The starting design is a 124-residue nanobody that sits against bacterial benzoate–CoA ligase using all three CDRs and part of its framework. Every structure and binding effect described here is inferred by computation, not observed. Numbering runs sequentially along each chain, without an antibody scheme.

Target: MTGDRAVRDADNYYWFQGRNDDIIISSGYTIGPFEVEDALTHHQAVKEVAVVASPDEIRGTVVKAFIVLKDGFTASNELVRELQTFTKDRTAPYKYPRRIEFVATLPKTDSGKIRRVELRNQEFERKNK

Starting binder: QVKLEESGGGLVQAGGSLRLSCAASERIDDVLLDAWFRQAPGAEREFVAVINWKGGNTYYADSVKGRFTISRDNAKVTVYLQMNNLKREDTAVYFCAVESGDDIGSDRYGLNYWGQGTQVTVSS

Predicted structure:
């Protein structure tokens, strides 16, 4: 219900700067990024995570997770599938991160808060490539 | 085990209409969305239309918007693509696809099941 007008405007899959909670609309499903982040932080391999919307040809946007791994874990396609299954089982079949990017660090403010807007802007810029 | 089968393709004159159907060989649990794709000779497979299971929201490629309509019959678990005002550039093999919540989709589009395709040929 909330954001109904924004969802219709986003039929061209454009995200407005300044929306509260950075709600992700994927194929008409409403997904809160914090719920997905919270689920992922329970996985033993995850040191830090940031979840944003990522443009998608058939869904408008999808859930994407940027993940910093704990020491002793190595990025792999197997680990991606494990994290996706783990998140799906803890949340819902439509909420798991369809895209996972492992990163060495996440961008942060001076106070240590993750700059999710920066990550989201990068995803929208990648759509043009 | 689960197989998707498209039907309703064929030869049609430009300006004409066709209705494609997609049926599963057995029930697919937790369907999240149904989609149609197409592949013209020498081209990559491209998105055509999608309908989500929960709210029936639809989305179309710009090239077909206003001419094609995706729909489903929930009772029969059948998905349709009504194609109106067909053009020569609509000539392609049309594939249906399904995303199920049972598994993680393994392809670029995150879709679990694909049909074999049905040929649509639009003559001038």

The binder's F37, F47, Y109 and L111 gather around target I58, a hydrophobic loop residue. In CDR3, E99 forms salt bridges with target R59 and R98, while I104 lies against target R81, Q84 and Y96. In CDR2, N52 and K54 meet target S27 and Y29. Each candidate is made from the best design so far, the parent.

Does swapping in E99I and I104F undermine what the parent already does well?

Prediction: Yes, severely. No reliable pose emerges. Isoleucine cannot keep E99's salt bridges to the target arginines, and phenylalanine may crowd the space I104 fills. Either CDR3 swap could be responsible.

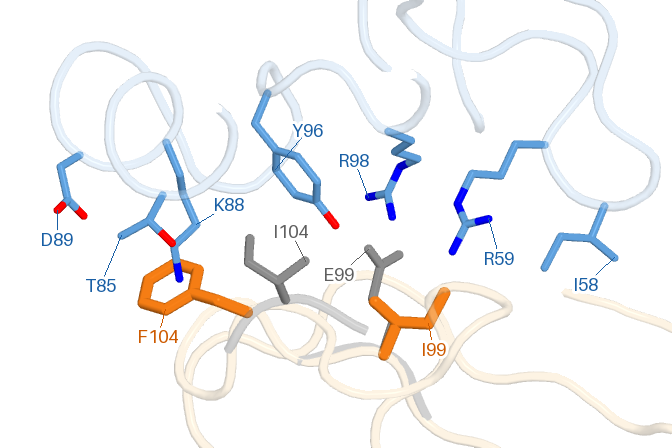
E99I and I104F overlaid on the parent's pose near target R59, K88, Y96 and R98, with old side chains gray, new ones orange and target residues blue. Dashes in these pictures mark polar contacts in a single prediction; only those that persist from model to model count as bonds in the text.

Claim: the candidate with S106Q and L111E binds about as well as the parent. True or false?

Prediction: False; it binds far worse. The complex cannot be placed with confidence. In CDR3, S106 has no lasting target contact, whereas L111 rests on target I58. A charge beside that hydrophobic side chain is the likelier problem, though the swaps are not separated.

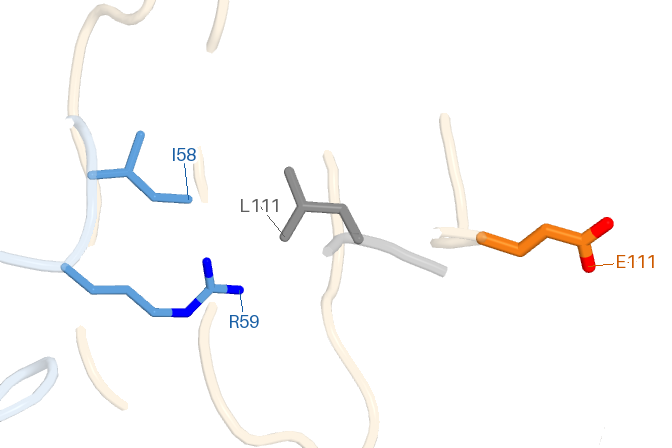
L111E overlaid on the parent's pose beside target I58 and R59.

How does N52Y alter the way the binder recognises the target?

Prediction: Recognition improves greatly. In CDR2, asparagine touches target S27 and hydrogen-bonds to its backbone. Tyrosine still touches S27, but also lies against target R59 and hydrogen-bonds to the backbone of I58 and R59. Its long ring and terminal hydroxyl appear to tie the two target segments together.

Binder L33 and V50 also gain contact with target I58, while L32 loses its contacts with target Y29 and P93. This candidate becomes the parent.

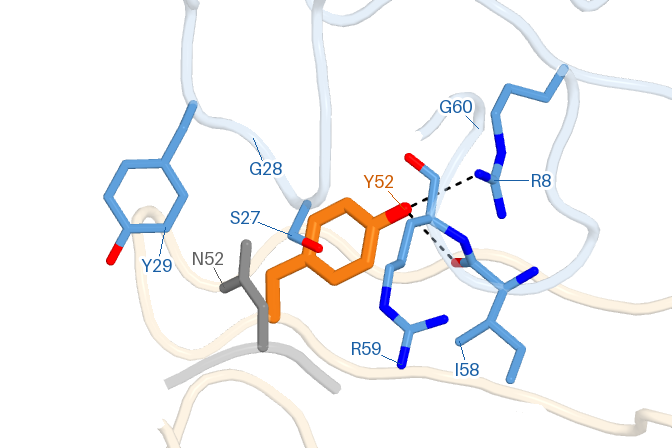
N52Y among target S27, G28, Y29, I58, R59 and G60.

Could L33G strengthen the binder's hold?

Prediction: No, it likely weakens it sharply. The parent's L33, in CDR1, leans on target I58, and with glycine there is no dependable pose. Removing the side chain probably leaves a gap and loosens the loop.

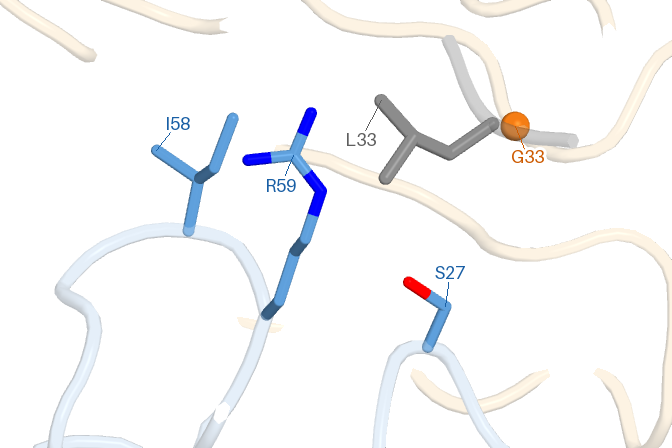
L33G near target S27, I58 and R59.

Do L33E and K54F together undercut the parent's binding?

Prediction: Yes, by a wide margin. Binder E33 trades contact with target I58 for a hydrogen bond to S27 and a salt bridge with R59. Binder F54 rests on target Y29, as lysine does.

Meanwhile, binder V50 leaves target I58, and Y52 loses its bond to the R59 backbone. The new polar contacts may not repay those losses, although K54F could share the blame.

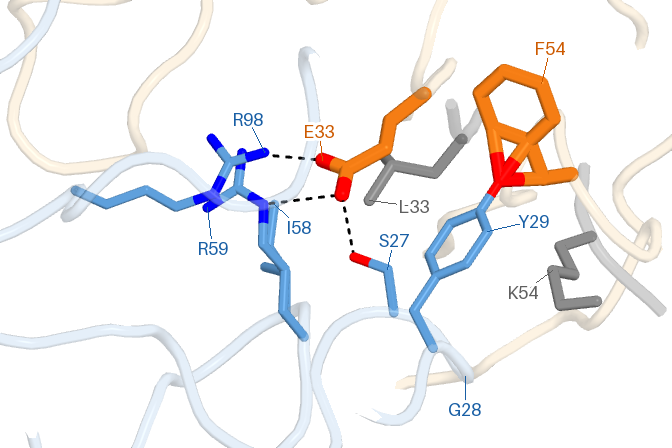
L33E and K54F near target S27, Y29, I58 and R59.

Claim: the candidate with L33P and Y109E matches the parent. True or false?

Prediction: False; it binds much worse. No trustworthy pose is found. Both original side chains touch target I58, and Y109 also makes a backbone hydrogen bond with target R59. Proline may distort CDR1, while glutamate brings a charge to a hydrophobic contact.

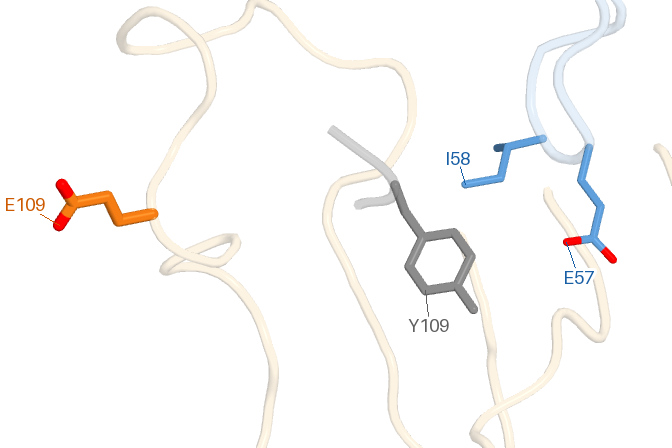
Y109E overlaid on the parent's pose beside target E57 and I58.

How does D103T change recognition?

Prediction: It is essentially unchanged. Aspartate and threonine both merely graze target K88, so this CDR3 charge seems to contribute little. Binder I104 regains contact with target R81, but the parent stays.

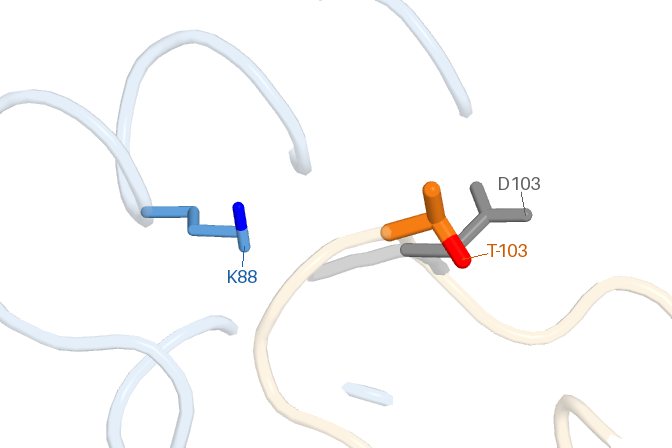
D103T near target K88.

Could E99D and L111F boost binding?

Prediction: Yes, they likely do. The shorter D99 keeps the salt bridges with target R59 and R98. Binder L111 only brushes target I58 and R59 in this parent, whereas the larger F111 settles against I58.

Elsewhere, binder D102 gains a salt bridge with target K88, K54 reaches target G28, and L33 shifts from target I58 to R59. The fit may be snugger, but neither swap can take sole credit. Both carry forward in the new parent.

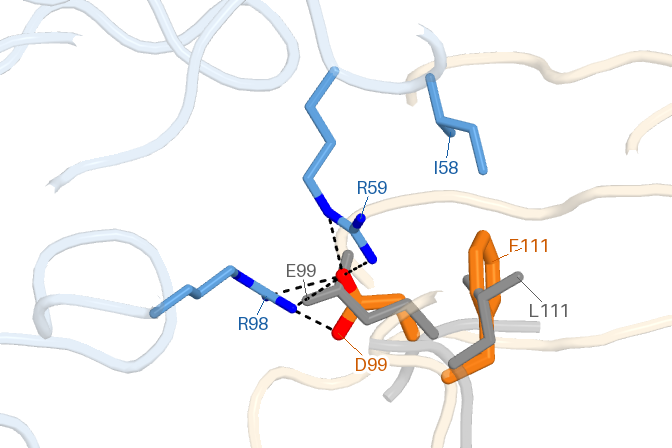
E99D and L111F beside target I58, R59 and R98.

Do Y52L and D103E erode what the parent does well?

Prediction: Yes, they weaken binding. Leucine touches only target S27, giving up tyrosine's contacts with G28 and R59 and its hydrogen bonds. Binder G101 and D102 also lose their links to target K88. Position 103 just skims target Y96 before and after, making Y52L the likelier cause.

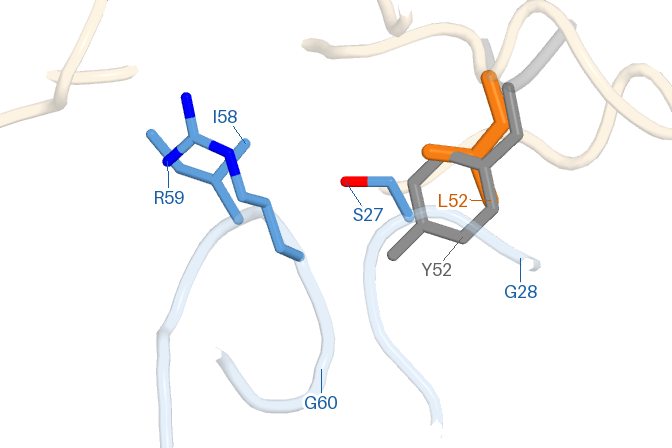
Y52L near target S27, G28, I58, R59 and G60.

Claim: the R108P candidate and the parent bind about equally. True or false?

Prediction: True, about equally. Binder R108 pairs with target E57 in the starting design, but has no persistent contact in this parent, and neither does proline. Binder Y52 adds a hydrogen bond to the target's G60 backbone without clear benefit. The swap is not kept.

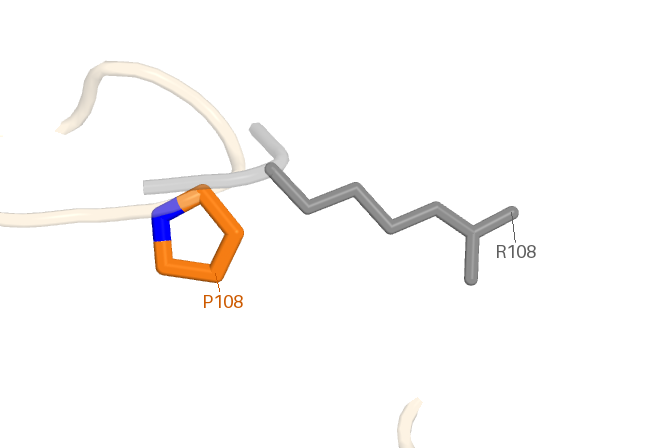
R108P, with no target residue near enough to draw.

What does K54L do to recognition?

Prediction: It stays about the same. Lysine lies against target G28 and Y29, and leucine keeps the Y29 contact. A carbon chain against that ring seems sufficient, with no need for the charge. The parent keeps K54.

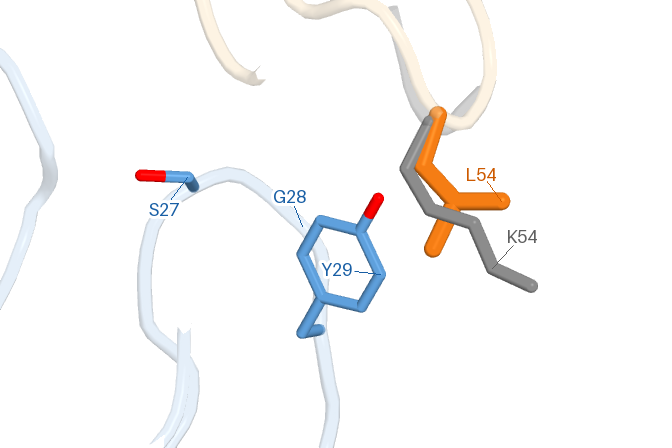
K54L near target S27, G28 and Y29, with the parent laid onto the candidate's pose.

Could Y52R and K54I tighten binding?

Prediction: No, they likely reduce it greatly. Binder R52 meets target W15, G28 and Y29, hydrogen-bonding to the G28 backbone and abandoning tyrosine's bonds to I58 and R59. Binder I54 scarcely reaches target Y29.

With binder V50 now touching target W15 and D30 touching P93, the interface appears to have shifted. Repulsion between the new arginine and target R59 may contribute, though neither swap is tested alone.

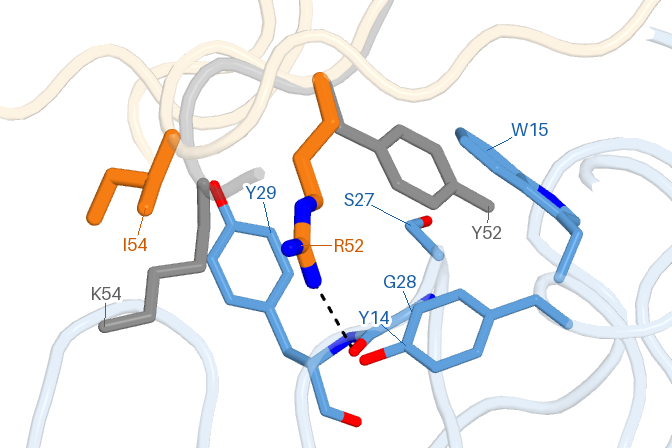
Y52R and K54I near target W15, S27, G28 and Y29, with the parent laid onto the candidate's pose.

Do D30G and F111L compromise the parent's hold?

Prediction: No, the candidate keeps pace. Position 30, in CDR1, makes no regular target contact either way. Leucine at 111 only brushes target I58 and R59, and binder F47 leaves I58, but L33 returns to it, perhaps compensating. The ring at 111 therefore seems dispensable in this setting. The parent stays.

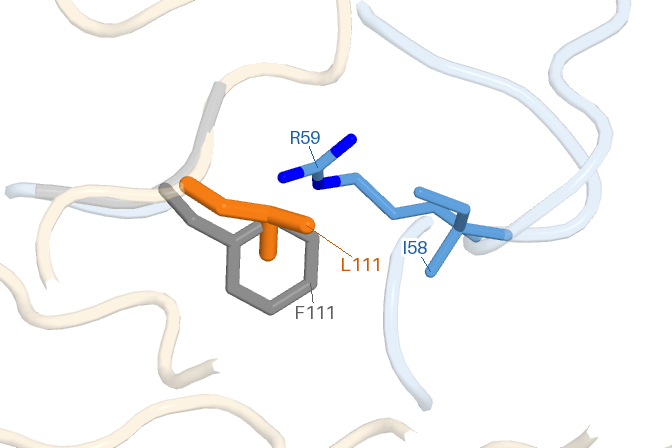
F111L beside target I58 and R59.

Claim: the candidate with Y52L and S100L binds as well as the parent. True or false?

Prediction: False; it binds far worse. Binder L52 again keeps only target S27, with no hydroxyl to reach the backbone of I58 and R59. In CDR3, serine and leucine at 100 both just graze target P93. The contacts do not explain why this pair fares worse than Y52L with D103E.

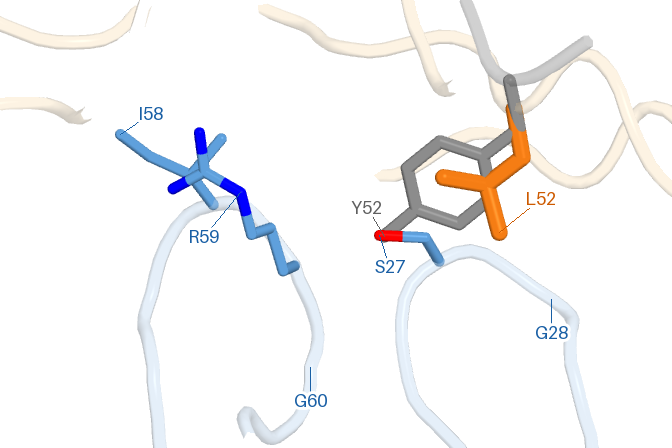
Y52L beside target S27, G28, I58, R59 and G60.

How do D103W and F111G alter recognition?

Prediction: It worsens. Binder W103 gains a backbone hydrogen bond with target Y96, which aspartate hardly touches, but G111 gives up the contact with target I58. Neighbouring Y109 and G110 lose backbone hydrogen bonds with target R59 and R98, respectively. Glycine may leave this stretch of CDR3 unsupported, although tryptophan's bulk could also disturb it.

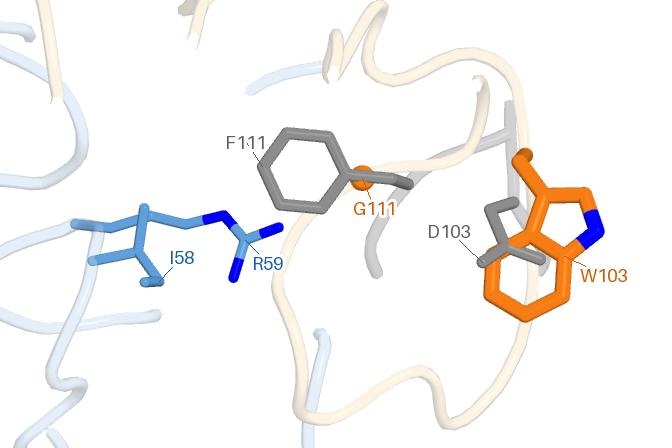
F111G and D103W, with target I58 and R59 drawn.

The best design overall carries N52Y, E99D and L111F. It is predicted to bind far better than the start, with moderate confidence in the modelled interface.

Final binder: QVKLEESGGGLVQAGGSLRLSCAASERIDDVLLDAWFRQAPGAEREFVAVIYWKGGNTYYADSVKGRFTISRDNAKVTVYLQMNNLKREDTAVYFCAVDSGDDIGSDRYGFNYWGQGTQVTVSS

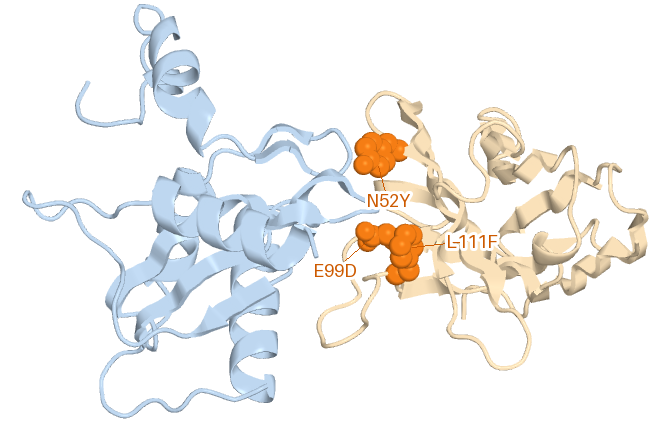
The whole final complex, with the target pale blue, the binder pale orange and side chains changed from the start as orange spheres.

So what does this target want from a binder? The predictions favor tyrosine at binder position 52, spanning target S27 and R59 and hydrogen-bonding to the backbone of I58 and R59. They favor hydrophobic cover for target I58 from binder F37, F47, V50 and a phenylalanine or leucine at 111, with leucine at 33 close by.

They also favor an acid at binder position 99 facing target R59 and R98, along with a CDR3 that preserves the backbone bonds of Y109 and G110 and the links from G101 and D102 to target K88. Binder positions 54, 103 and 108 tolerate leucine, threonine and proline, respectively, without predicted gain.

The predictions argue against replacing Y52, removing the acid at 99, or putting glycine, proline or negative charge into the binder's hydrophobic patch around target I58. Apart from L33G, those warnings rest on paired swaps.